# Nanobody side chains on a helical face of a Neobacillus protein

The target, a carboxymuconolactone decarboxylase family protein from Neobacillus, posed a problem of mixed chemistry. On its largely helical site, leucines and alanines lay among glutamates, lysines and a histidine, so a binder had to cover nonpolar surface while accommodating the polar groups beside it. All structures and outcomes here were computed rather than measured, with each mutation judged by how convincing the predicted interface was.

Target sequence: METRYERGLKLLAEVVGLPAHRTKAKLDSFAPEAGIFLAEYFGDFYSRPQLDLKTREMVTLTALAATGKLPQLKVHLQAALNTGCTAEEIKEIMMQLILYTGFPTALNALDTVHEFFNEKENE

Starting nanobody: EVQLVESGGGLVQPGGSLRLSCAASGVTLDFVIMGWFRQAPGKGREFVATHFRIGDDGRTNYADSVKGRFTISRDNAGNSVYLQMNSLRAEDTAVYYCLFYGVDLGDKPSLKEYWGQGTQVTVSS

Predicted complex (target, then binder):
Amino acid sequence: METRYERGLKLLAEVVGLPAHRTKAKLDSFAPEAGIFLAEYFGDFYSRPQLDLKTREMVTLTALAATGKLPQLKVHLQAALNTGCTAEEIKEIMMQLILYTGFPTALNALDTVHEFFNEKENE
Amino acid sequence: EVQLVESGGGLVQPGGSLRLSCAASGVTLDFVIMGWFRQAPGKGREFVATHFRIGDDGRTNYADSVKGRFTISRDNAGNSVYLQMNSLRAEDTAVYYCLFYGVDLGDKPSLKEYWGQGTQVTVSS
């Protein structure tokens, strides 16, 4: 029987990919229970069938951008690409934030998106 | 312990072809990413190609410098990944490393990434 932890690890690997390994390894070394919660909670929500994985990442991008969690936003930009979002869709999400979060919040998100894509081109 | 063994490197003329293989041995793992990176002398390791699996779906990504010339594939059992390299150029000369990433479902489940030892590809006239 698959545990919540095993389900969470599988979804982190599939949805987030290699960046999940870096985040999890850091937590495991410093705050190991947080590492367990990360995997279990991620799996608890991302395994729910009511939204597909692409839609879930679009919601996640929106929430992280709106609350200013830019380091986590950058991690989830990769997850958005992995689940099938395009660069154009990602930019459109941040553009729509102008209406509901104001321009400075959306600009910070757009800057993070720009940095993410420049890093991919130069790596 | 899991070991990755690359094969298929060698010396080839410009315009030629090679097929790299990488096989995993050791334990049963659920690999999500299988891929290839390369390192030319005096340079850092650079991305070449990945096969990325979500559920039953697979996706491939390629570095711009190899698109249209290289093709990544994996076997149905998921233990091997291949890189078909066509229209090789001198710039493709490097040590090629395979990467396997996934979930180790052994006694203590964990995220794992494994790298091969590397196989030399030399393209010279």

Numbering runs sequentially along each chain and follows no antibody scheme. In the starting model, the nanobody's CDR3 loop lay along the target from Tyr5 to Lys24, CDR1 met target Ala13 and Glu14, and CDR2 reached target Glu14 and Asn82. Each mutant was made from the running best and compared with it.

## CDR3 near target Leu9

There was reason to expect that Ser110Tyr would make binding much weaker. The original CDR3 serine only grazed target Leu9, and with tyrosine the nanobody could not be placed reliably. So little contact was at stake that the ring may instead have crowded the site or disturbed the loop.

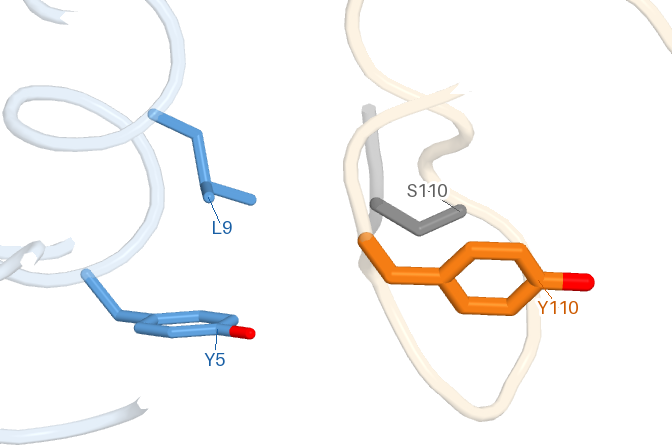
Ser110Tyr beside target Tyr5 and Leu9, with the old side chain gray, the new one orange and target residues blue. The close-ups each come from a single predicted structure, whose polar contacts are dashed; only those that persist from model to model count as bonds in the text.

Under Pro109Leu/Glu113Tyr, predicted affinity went down. In CDR3, Pro109 had rested on target Tyr5 and Glu6, while Glu113 lay against target Leu18 and His21 and hydrogen-bonded to the histidine. The mutant had no dependable pose. Losing either proline's backbone restraint or glutamate's carboxylate could have been responsible.

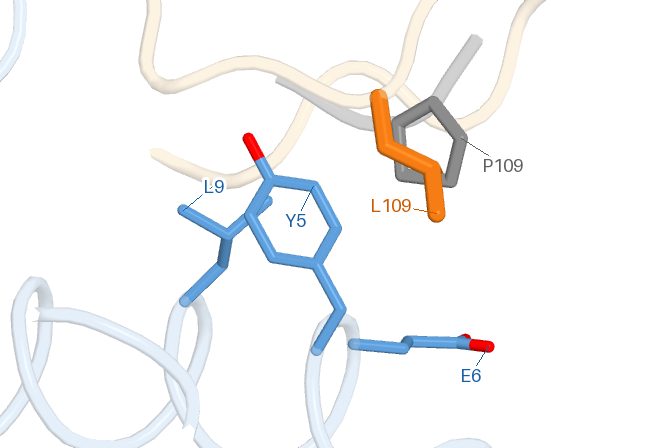
Pro109Leu with target Tyr5, Glu6 and Leu9.

The predicted consequence of Ser110Gly was weakened binding. Glycine brushed target Leu9 as serine had. The backbone of binder Leu111 gained a hydrogen bond to target His21, but binder Ile54 came away from target Glu14. A more flexible loop may have let the whole nanobody shift.

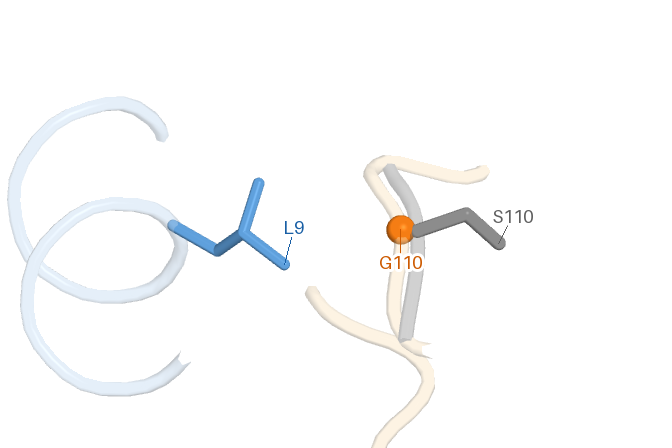
Ser110Gly next to target Leu9.

With Ser110Val included, the binder was expected to underperform the running best. Serine's faint touch on target Leu9 gave way to an uncertain placement. Taken with tyrosine and glycine, this suggested that a small polar side chain suited the position better than a bulkier, greasier or absent one.

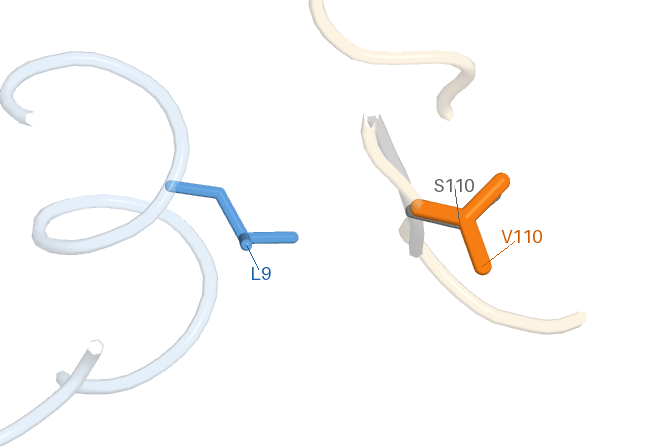
Ser110Val next to target Leu9.

There was reason to expect much weaker binding from Arg59Met/Leu111Ser. Arg59 in CDR2 had hydrogen-bonded to the backbone of target Asn82, and Leu111 in CDR3 had nestled among target Leu9, Ala20, His21 and Lys24. No credible complex emerged. Methionine cannot donate that bond and serine offers little nonpolar surface, so either change could have mattered. The starting design remained the running best.

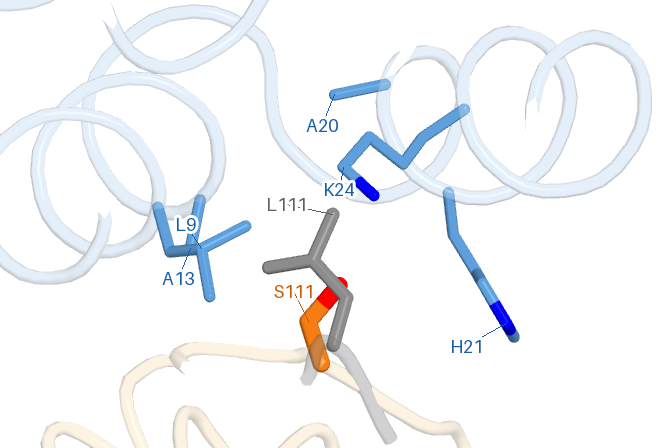
Leu111Ser, laid onto the earlier design's pose, with target Leu9, Ala13, Ala20, His21 and Lys24.

## The loops around target Glu14 and Leu18

Under Gly58Glu, predicted affinity rose sharply, and this mutant became the running best. Neither residue at this CDR2 position kept a steady contact with the target. The gains appeared in CDR3, where Leu99 settled on target Leu18 and Glu113 formed a salt bridge with target Arg22. Replacing glycine may have steadied CDR2, but the contacts did not reveal how the effect travelled.

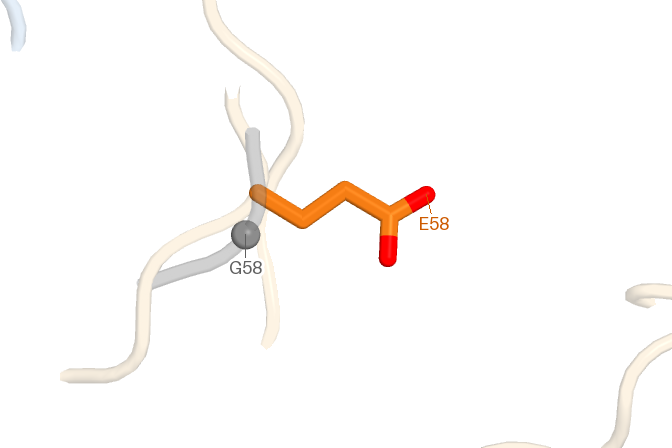
Gly58Glu, with no target residue near enough to be drawn.

The predicted consequence of Val32Ala was greatly weakened binding. This CDR1 valine had packed against target Ala13 and Glu14, and alanine left the pose unresolved. A helix surface at an alanine allows close approach, and valine's methyl groups probably filled space that the shorter side chain could not.

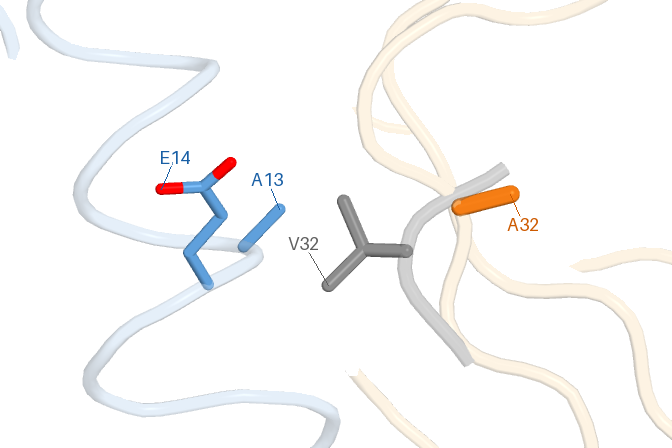
Val32Ala facing target Ala13 and Glu14.

With Arg53Val/Leu99Tyr included, the binder was expected to fall far short of the running best. The CDR2 arginine's salt bridge to target Glu14 shrank to a glancing valine contact, and Tyr99 scarcely reached target Leu18, where leucine had packed. Binder Glu113 also lost its hold on target Leu18, His21 and Arg22. A new salt bridge from binder Asp30 to target Lys10 and packing of binder Leu111 on target Ala13 evidently did not compensate. The two mutations' shares could not be separated.

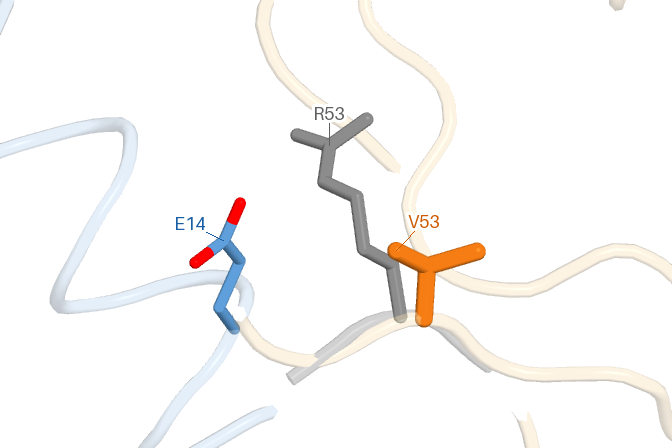
Arg53Val opposite target Glu14.

## The edges of the interface

There was reason to expect that Phe52Thr/Leu105Phe/Ser110Asn would make binding stronger, and all three were carried forward. In CDR2, Thr52 gave up phenylalanine's packing on target Asn82. In CDR3, Phe105 covered target Glu6 and Lys10 as leucine had, while Asn110 hydrogen-bonded to target Lys24 and Asp28, which serine had not reached.

Elsewhere, binder Pro109 traded packing on target Tyr5 for a backbone hydrogen bond to it, binder Leu111 added target Ala13, and binder Ile54 left target Leu53. An amide can both accept from lysine and donate to aspartate, which fitted the apparent preference for a compact polar residue at 110. No mutant isolated its contribution, however.

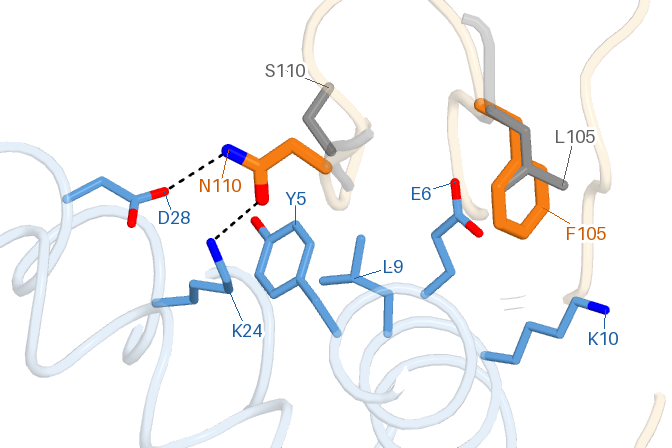
Ser110Asn and Leu105Phe with target Tyr5, Glu6, Leu9, Lys10, Lys24 and Asp28.

Under Phe31Pro/Phe105Tyr, predicted affinity went up, giving a new running best. Position 31 in CDR1 had no steady target contact before or after, and Tyr105 stayed on target Glu6 while losing Lys10. The contacts did not explain the gain. Proline may have stiffened CDR1, or tyrosine's hydroxyl may have suited an exposed, charged edge.

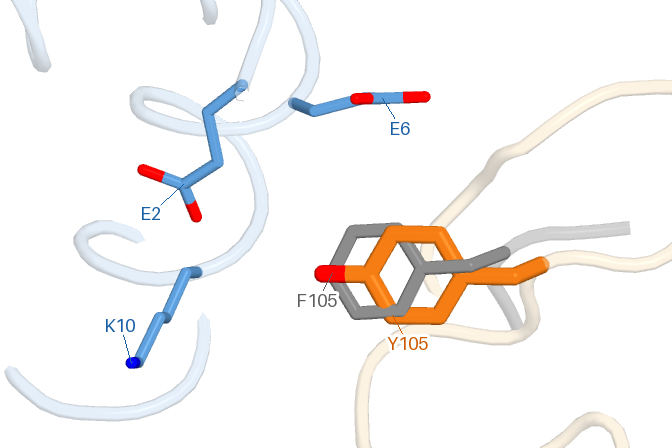
Phe105Tyr near target Glu2, Glu6 and Lys10.

The predicted consequence of Ile54His was weakened binding. The CDR2 isoleucine had packed on target Glu14, Asn82 and Thr83. Histidine kept only the Asn82 packing but hydrogen-bonded to the backbone of Glu14 and Asn82, and binder Ile33 gained contact with target Leu18. Polar groups must shed water to form such bonds, which may be why they did not repay the lost nonpolar fit.

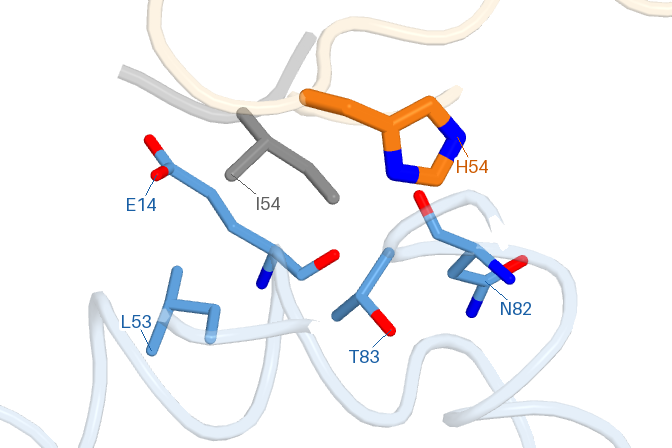
Ile54His among target Glu14, Leu53, Asn82 and Thr83.

## The surface around target Ala13 and His21

With Gly55Leu/Tyr101Asn/Gly102Val included, the binder was expected to trail the running best badly. Gly55 in CDR2 had made a backbone hydrogen bond to target Glu14. In CDR3, Gly102 had skimmed target Ala13, and Tyr101 had spread over target Ala13, Gly17, Leu18 and His21 while hydrogen-bonding to the Gly17 backbone. The mutant found no trustworthy pose. Loss of the ring and crowding at either glycine were all plausible causes.

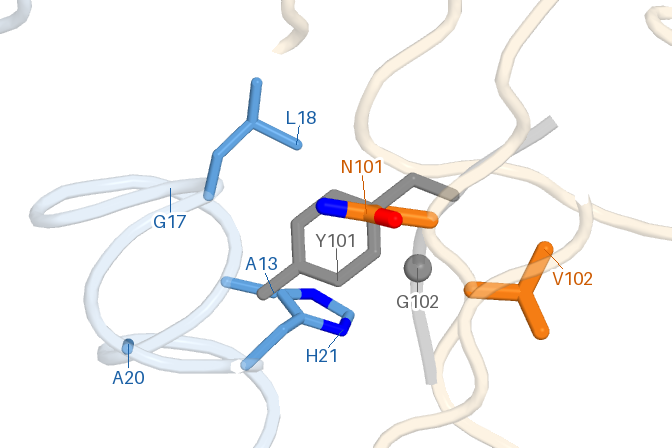
Tyr101Asn and Gly102Val with target Ala13, Gly17, Leu18, Ala20 and His21.

There was reason to expect that Val32Leu/Ile54Val/Leu111Ile would weaken binding greatly. Leu32 retained valine's packing on target Ala13 and Glu14, but Val54 only brushed target Glu14 and Asn82 and no longer met Thr83. Ile111 kept target Leu9, Ala13 and His21 and reached Leu12, while losing Ala20 and Lys24.

The disturbance spread: binder Arg53 lost its salt bridge to target Glu14, binder Arg59 its bond to the target Leu81 backbone, and binder Tyr101 its packing on target His21. All three replacements were conservative, suggesting that shape mattered as well as hydrophobicity, though none could be blamed alone.

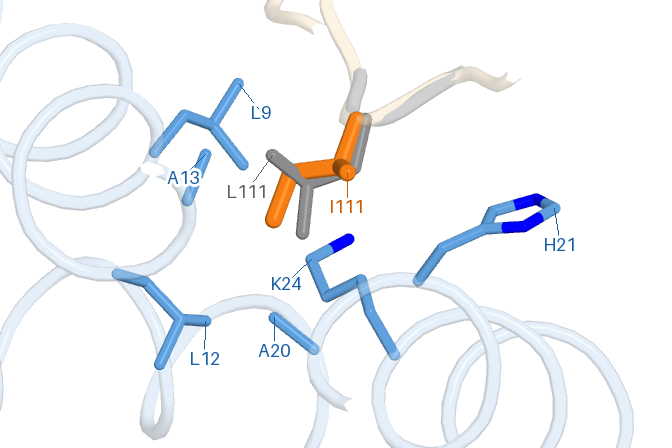
Leu111Ile among target Leu9, Leu12, Ala13, Ala20, His21 and Lys24.

Under Arg53Glu/Tyr101Ile/Val103Ala, predicted affinity dropped steeply. No reliable pose remained to show the new contacts. The mutations put a like charge where arginine had paired with target Glu14, removed the ring and hydroxyl that engaged target Gly17 and its neighbours, and trimmed the CDR3 valine that lay on target Leu9 and Lys10. Any of these could have contributed.

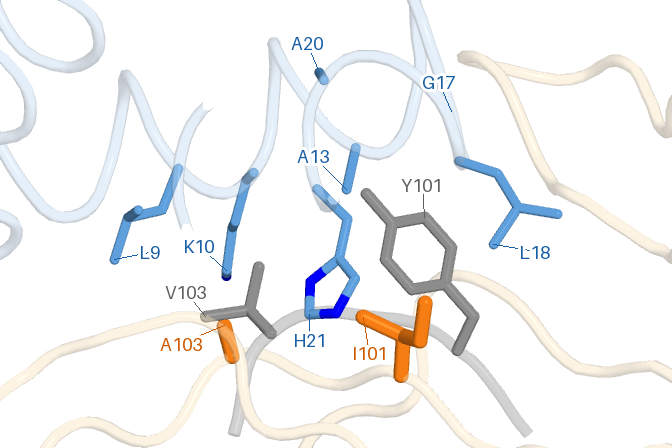
Tyr101Ile and Val103Ala with target Leu9, Lys10, Ala13, Gly17, Leu18, Ala20 and His21.

The predicted consequence of Leu111Tyr was much weaker binding. Tyrosine kept leucine's contacts with target Leu9, Ala13, Ala20, His21 and Lys24 and added a hydrogen bond to the Leu9 backbone, while binder Val103 slipped off target Lys10. These changes hardly accounted for so large a fall. The ring may have been too big to sit there without strain.

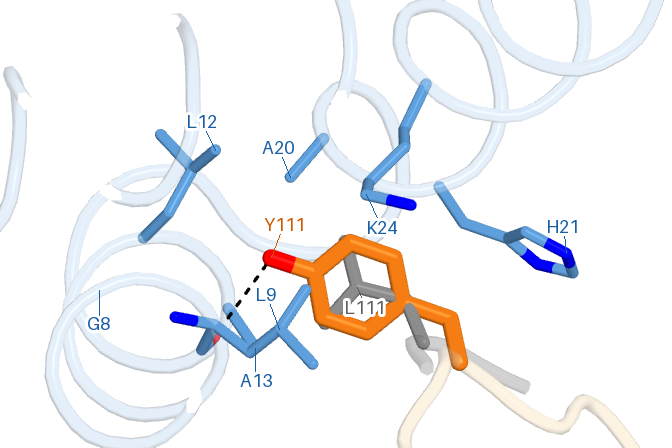
Leu111Tyr among target Gly8, Leu9, Leu12, Ala13, Ala20, His21 and Lys24.

With Tyr105Leu/Leu111Ala/Glu113Leu included, the binder was expected to do far worse than the running best. Leu105 still rested on target Glu6, but Ala111 kept only faint contact with target Leu9 and His21. Leu113 packed on target His21 without glutamate's hydrogen bond, its Arg22 salt bridge or its Leu18 contact.

Binder Ile54 also left target Thr83, and binder Tyr101 lost its bond to the target Gly17 backbone. New packing of binder Ile33 on target Leu18 and binder Pro109 on target Tyr5 apparently fell short of offsetting the losses. Together, the mutations seemed to hollow out the nonpolar contact and remove the polar ones beside it.

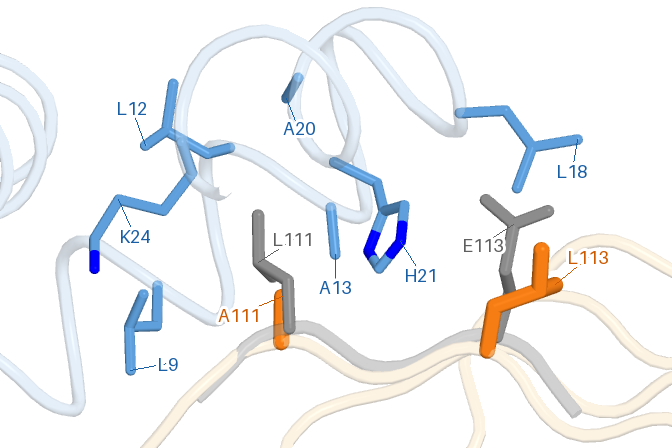
Leu111Ala and Glu113Leu with target Leu9, Leu12, Ala13, Leu18, Ala20, His21 and Lys24.

## What the target wants

The best design overall carried Phe31Pro/Phe52Thr/Gly58Glu/Leu105Tyr/Ser110Asn. It had a confidently modelled interface and was predicted to bind far better than the start.

Final nanobody: EVQLVESGGGLVQPGGSLRLSCAASGVTLDPVIMGWFRQAPGKGREFVATHTRIGDDERTNYADSVKGRFTISRDNAGNSVYLQMNSLRAEDTAVYYCLFYGVDYGDKPNLKEYWGQGTQVTVSS

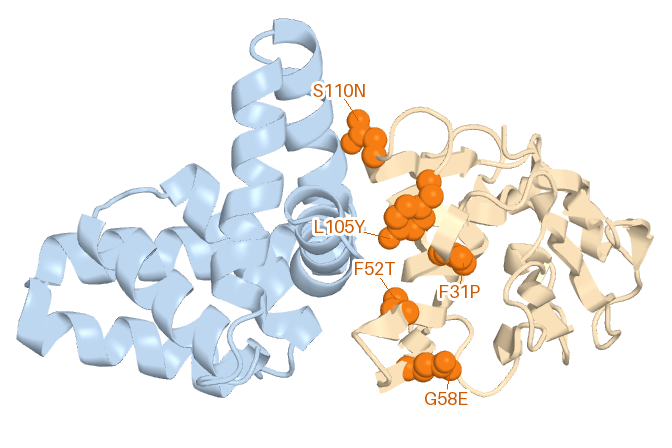
The whole final complex, with the target pale blue, the binder pale orange and side chains that differ from the start as orange spheres.

The predictions favored closely fitted aliphatic side chains on the binder: Val32 against target Ala13 and Glu14, Ile54 between target Glu14, Asn82 and Thr83, and Leu111 between target Leu9 and His21. Single mutations supported each. Binder Tyr101 over target Gly17, Val103 on target Leu9 and Leu99 on target Leu18 completed this surface, though they were changed only in combinations.

Around it, the favored designs matched the target's polar groups, again on evidence from combined mutations. Binder Arg53 and the Gly55 backbone engaged target Glu14, binder Arg59 the backbone of target Leu81 and Asn82, binder Glu113 target His21 and Arg22, and binder Asn110 target Lys24 and Asp28. Glutamate was strongly preferred to glycine at binder position 58 despite making no steady contact.

The predictions argued against shrinking Val32, resizing or reshaping Leu111, placing glycine, valine or tyrosine at 110, and stripping the charges from Arg53 or Glu113. They also disfavored histidine at 54 and tyrosine at 111, where new hydrogen bonds did not make up for replacing a well-fitted nonpolar side chain.